The target is the SpoOB alpha-helical domain-containing protein from Thermoactinomyces.

Target sequence: MKRGFMLSKPFVPLMLVMTGWLVHPFGKSGDVFFFLASWCALLGGIFYWQRQNEIREAGRIKKMLSDLRHEWMNHIQVLMGYLMMKKEEAMKDYFNRLVKQAQNERIISNLSYAPLAVALLDIRHRLKEWELSLDVSDQFRFESVEEEKKFLKIWQQLMTMIENRQQQTDAYTGVSFSLEKEENQVRVGVRSNEASLCSGKWLPLLEERLKTVEPSIAIQNLENAFVLTYQLKPNGLGR

Starting minibinder sequence: SRHKRHFLEMVKQLLELPVDLGTRYRRAHLAARSDGSPRSERLSERLTAEPTEHLKADAADMRGIAERFANS

All structures and outcomes described here are computed predictions, and none has been measured.

## Design 1: L17R and L47V

In the starting binder, Leu17 on helix 1 touches target Ala102, and Leu47 on helix 2 rests against target Ile55 and Ala58. Together, L17R and L47V are predicted to be damaging, so the start remains the incumbent. The variant cannot be placed reliably on the target. Repulsion between the new arginine and target Arg106 is plausible, but the shorter valine could also contribute.

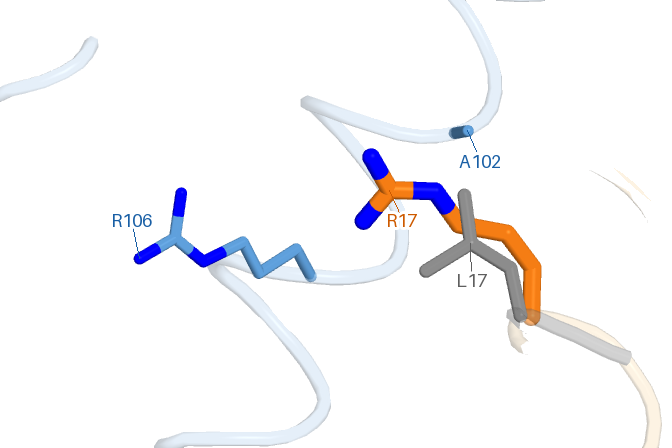
L17R beside target Ala102 and Arg106, with the old side chain gray, the new one orange and target residues blue. Dashes in these pictures mark polar contacts in a single prediction; a bond that most other predictions lack is treated as absent in the text.

## Design 2: P18F and H29Y

On helix 1, P18F replaces a proline touching target Trp72, and H29Y a histidine touching target Glu57 and Ile61. Predicted binding is much stronger, and this design becomes the incumbent. Phe18 spans target Leu68, Arg69 and Trp72, while Tyr29 meets target Ile61, Met64 and Val118 and hydrogen-bonds to Asp122. Replacing proline may both regularize the helix and bury more surface, although this comparison cannot separate the mutations.

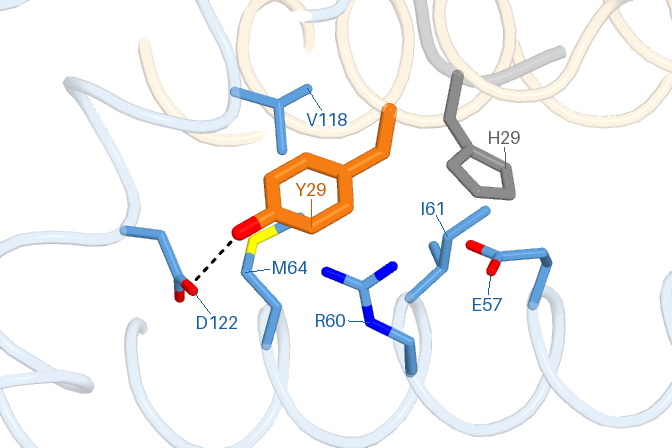
H29Y among target Glu57, Arg60, Ile61, Met64, Val118 and Asp122.

## Design 3: A32S

A32S adds a hydroxyl to a helix 1 alanine nestled against target Ala114, Pro115 and Val118. It is predicted to be tolerated, but the incumbent stays. Serine keeps the Ala114 and Pro115 contacts, probably because it is nearly as small as alanine. Binder Tyr29 loses its hydrogen bond to target Asp122 at no evident cost.

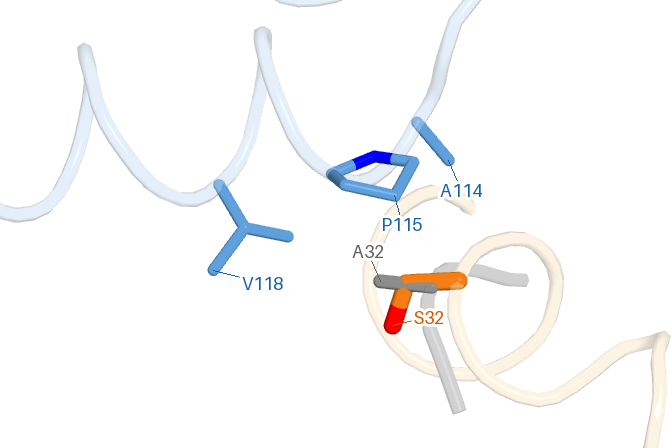
A32S beside target Ala114, Pro115 and Val118.

## Design 4: F7L and F18W

Binder Phe7, early in helix 1, sits among target Leu79, Met80, Leu83 and Met91, and binder Phe18 covers target Leu68, Arg69 and Trp72. With F7L and F18W, the modelled interaction gets weaker, and neither is kept. Leu7 no longer reaches target Met91, whereas Trp18 adds target Met73. Leucine may underfill its patch, or the bulkier tryptophan may shift the helix.

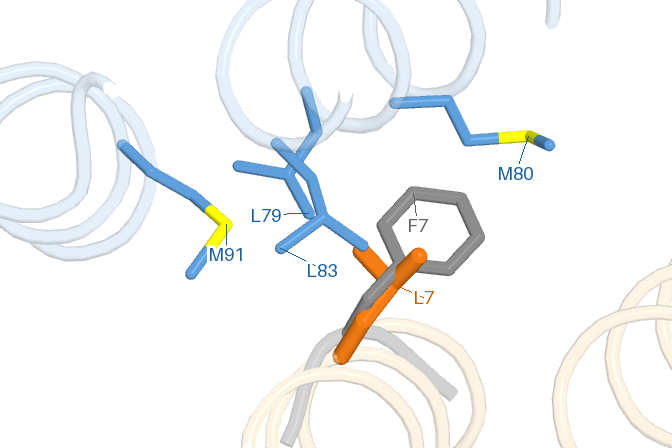
F7L among target Leu79, Met80, Leu83 and Met91.

## Design 5: V11L and D20A

V11L enlarges a helix 1 side chain touching target Ile76, and D20A removes a carboxylate paired with target Arg106. The design is far inferior by the score and is set aside. Leu11 still touches Ile76, but Ala20 makes no lasting contact, and binder Arg24 and Tyr25 lose their hydrogen bonds to the target. Disruption of this polar cluster is a likely cause, though crowding by leucine is also possible.

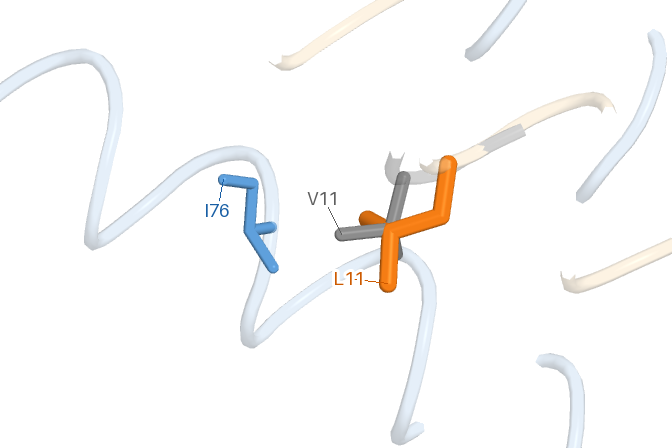
V11L beside target Ile76.

## Design 6: R26V and Y29H

R26V replaces a helix 1 arginine that only grazes target Ile61 and Met64. Y29H restores histidine where tyrosine contacts target Ile61, Met64, Val118 and Asp122. The pair is predicted to be advantageous and gives the new incumbent.

His29 retains the hydrogen bond to target Asp122, and binder Tyr25 switches its own from target Glu105 to Asp122. Val26 merely brushes target Leu65, so any benefit from it may lie in removing a long, charged side chain from nonpolar surroundings. Since Tyr29 proves dispensable, P18F probably supplies much of the gain in design 2.

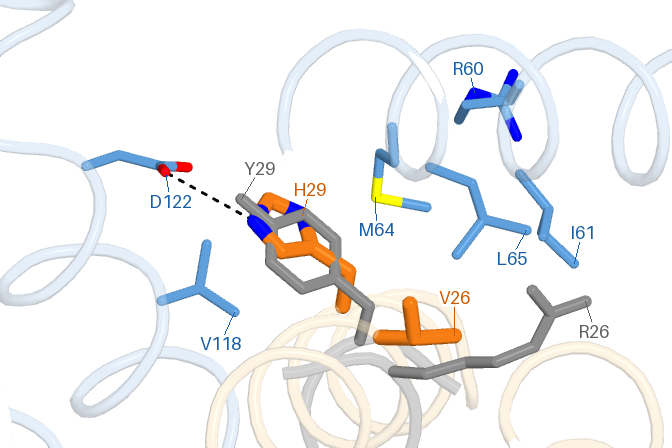
Y29H and R26V near target Arg60, Ile61, Met64, Leu65, Val118 and Asp122.

## Design 7: F7Y and R33E

F7Y adds a hydroxyl to the ring lying against target Leu79, Met80, Leu83 and Met91. R33E reverses a positive charge on helix 1 close to target Arg60. Predicted binding is essentially unchanged, and the incumbent is retained. Tyr7 keeps the same partners, suggesting that either ring fits. Glu33 should relieve the repulsion but hardly reaches the target.

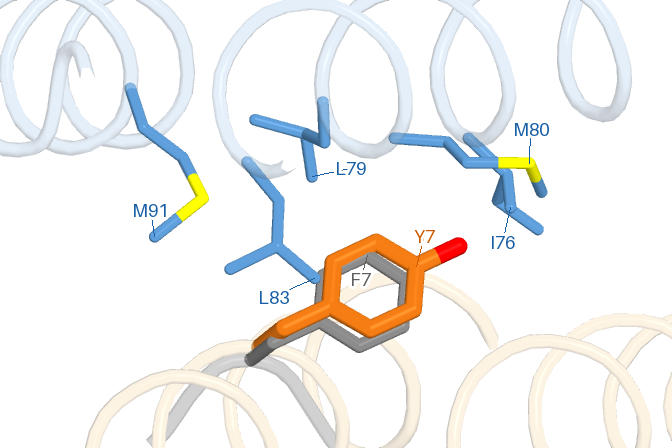
F7Y among target Ile76, Leu79, Met80, Leu83 and Met91.

## Design 8: F7R and D61E

F7R replaces the same ring with arginine, while D61E lengthens a helix 2 side chain that forms a salt bridge with target Arg69. These mutations are predicted to weaken binding greatly and are dropped. Arg7 pairs with target Glu88 but gives up Leu79 and Met80, and binder Glu61 does not maintain the bridge. The new ion pair probably cannot repay the combined loss of hydrophobic packing and the old bridge.

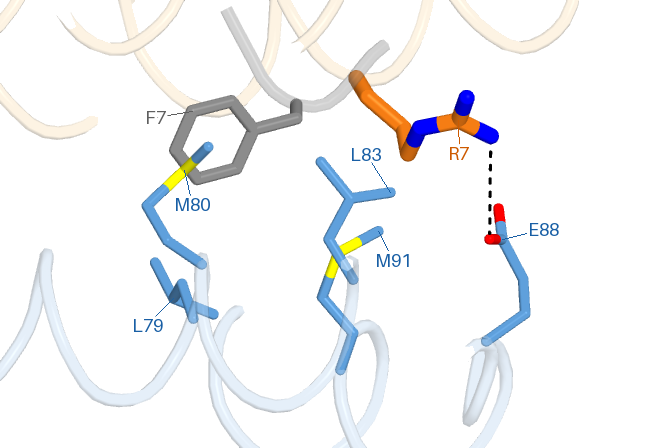
F7R among target Leu79, Met80, Leu83, Glu88 and Met91.

## Design 9: R24L

Arg24 on binder helix 1 hydrogen-bonds to target Ser109 and Asn110, while lying near the like charge of target Arg106. R24L is predicted to be damaging, so arginine stays. Leucine touches Ser109, but its side chain cannot form hydrogen bonds, and binder Tyr25 and His29 also lose theirs to target Asp122. This single mutation suggests that the arginine's polar contacts outweigh the repulsion.

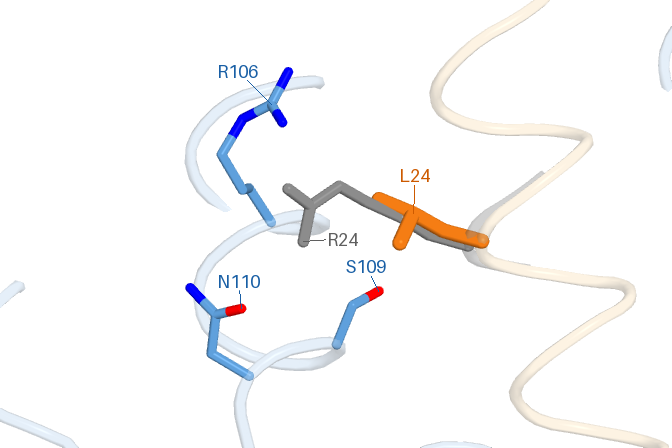
R24L beside target Arg106, Ser109 and Asn110.

## Design 10: L14R and Y25A

On helix 1, Leu14 lies among target Trp72, Leu79, Phe95 and Leu98. Binder Tyr25 contacts target Met64, Leu68 and Leu121 and hydrogen-bonds to Asp122. With L14R and Y25A, predicted binding is far weaker, and the incumbent stands. No dependable arrangement of the complex emerges. Burying a charge at position 14 is a likely penalty, perhaps compounded by losing the tyrosine ring.

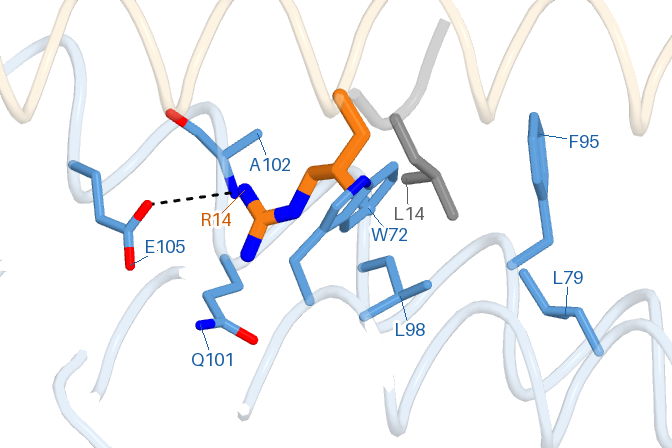
L14R among target Trp72, Leu79, Phe95, Leu98, Gln101, Ala102 and Glu105.

## Design 11: L17A and Y25R

L17A trims a leucine now touching target Trp72, Val99 and Ala102, and Y25R replaces the tyrosine that meets target Met64, Leu68, Leu121 and Asp122. The design is level with the incumbent by the score and is not adopted. Ala17 makes only glancing contacts, while Arg25 keeps target Met64 and forms a salt bridge with Glu105. That bridge may offset the lost packing.

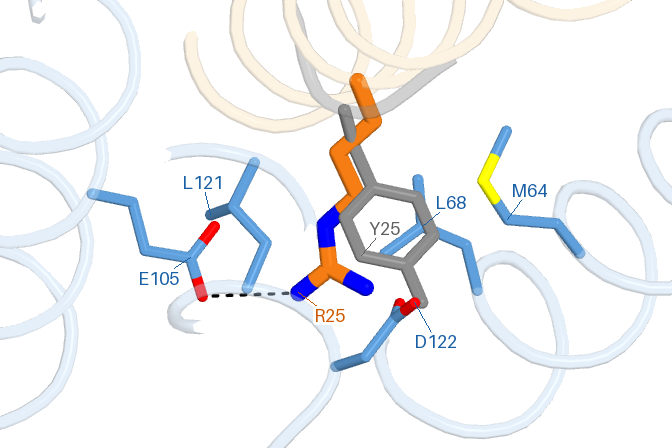
Y25R among target Met64, Leu68, Glu105, Leu121 and Asp122.

## Design 12: A32L and L55H

A32L enlarges the alanine against target Ala114, Pro115 and Val118, and L55H changes a helix 2 leucine resting on target Leu65. The modelled interaction gets weaker, so both are discarded. Leu32 touches only Pro115, while His55 still meets Leu65. Binder Arg24 and His29 lose hydrogen bonds to target Ser109 and Asp122, respectively. Leucine may wedge helix 1 away, although histidine may also suit its nonpolar partner poorly.

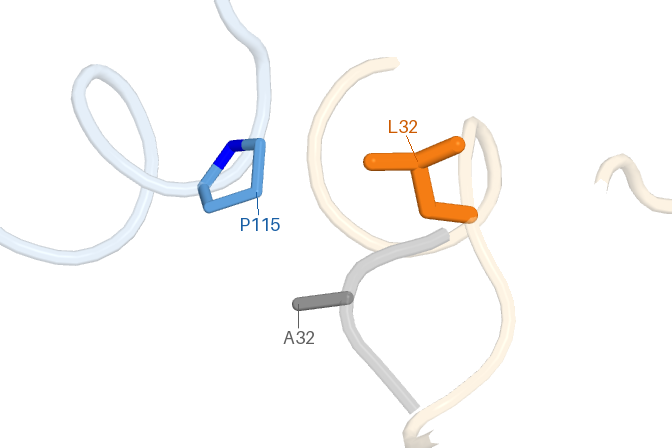
A32L beside target Pro115, with the old binder laid onto the new pose.

## Design 13: P51A

Pro51 lies within binder helix 2, against target Ile61 and Leu65. P51A is predicted to strengthen binding and is carried into the incumbent. Ala51 touches only Leu65, but earlier in the helix, binder Arg39 now meets target Gln50 and binder Arg46 forms a salt bridge with target Glu54. Alanine supplies the backbone hydrogen-bond donor that proline lacks, so a more regular helix may position these arginines better.

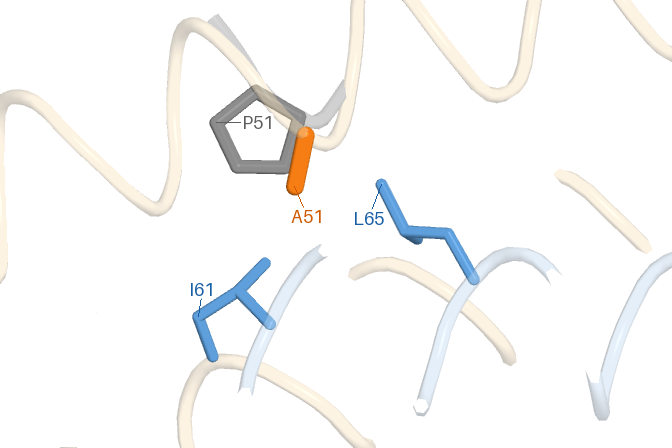
P51A beside target Ile61 and Leu65.

## Design 14: L17E

L17E places a negative charge where leucine contacts target Trp72, Val99 and Ala102. It is predicted to be tolerated, without displacing the incumbent. Glutamate loses Val99, keeps the other contacts and pairs with target Arg106, apparently an even trade.

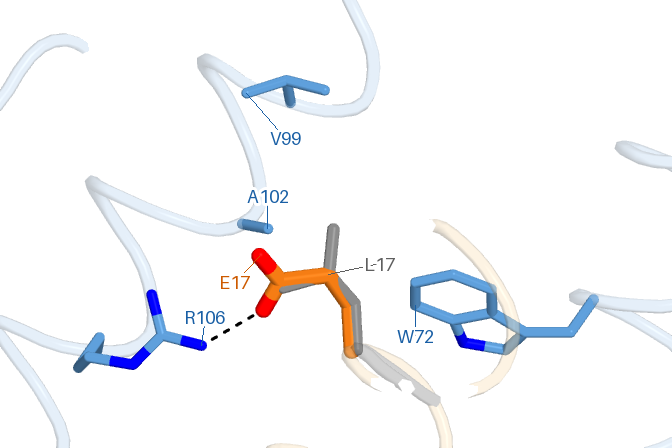
L17E among target Trp72, Val99, Ala102 and Arg106.

## Design 15: Q13L

Q13L replaces a helix 1 glutamine that leans on target Phe95. The modelled interaction stays about the same, and glutamine is retained. Leucine also touches Phe95 and finds no new partner, so the extra hydrophobicity seems to add little.

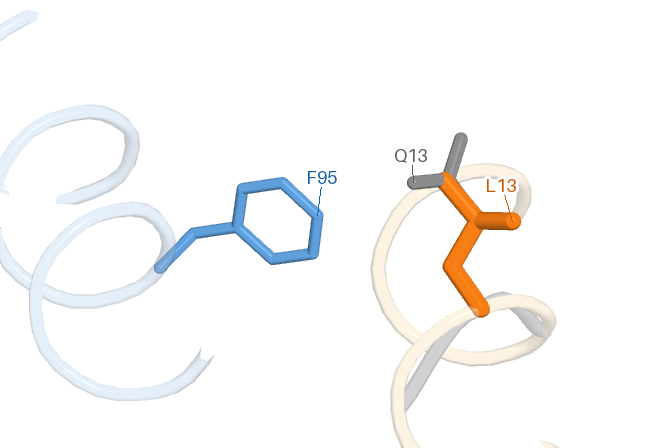
Q13L beside target Phe95.

## What the predictions favor

Design 13 is the best overall and is far superior to the start by the score. It carries P18F, R26V and P51A.

Final sequence: SRHKRHFLEMVKQLLELFVDLGTRYVRAHLAARSDGSPRSERLSERLTAEATEHLKADAADMRGIAERFANS

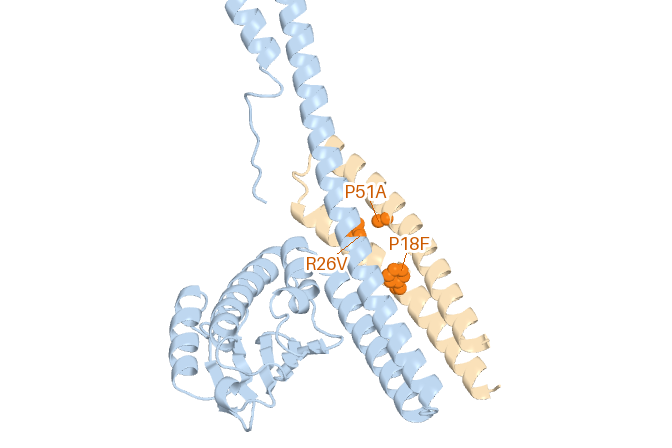
The final complex, with the target pale blue, the binder pale orange and side chains that differ from the start as orange spheres.

The predictions favor a hydrophobic stripe on binder helix 1, facing the target surface around Trp72, Ile76, Leu79 and Phe95. It comprises phenylalanine or tyrosine at position 7, Val11, Leu14 and Phe18, although the evidence for each comes from paired mutations. Further along, binder Asp20 pairs with target Arg106, binder Arg24 hydrogen-bonds to target Ser109 and Asn110, and binder Tyr25 and His29 engage target Asp122. Position 32 suits a small side chain. On helix 2, Leu55 covers target Leu65, and binder Asp58 and Asp61 complement target Arg69.

There is latitude for leucine at binder position 13, glutamate at 17, or alanine at 17 together with arginine at 25. The predictions disfavor helical prolines at 18 and 51 and loss of hydrogen bonding at 24. Less certainly, they also argue against arginine at 7, 14 or 17 and extra bulk at 11, 18 or 32.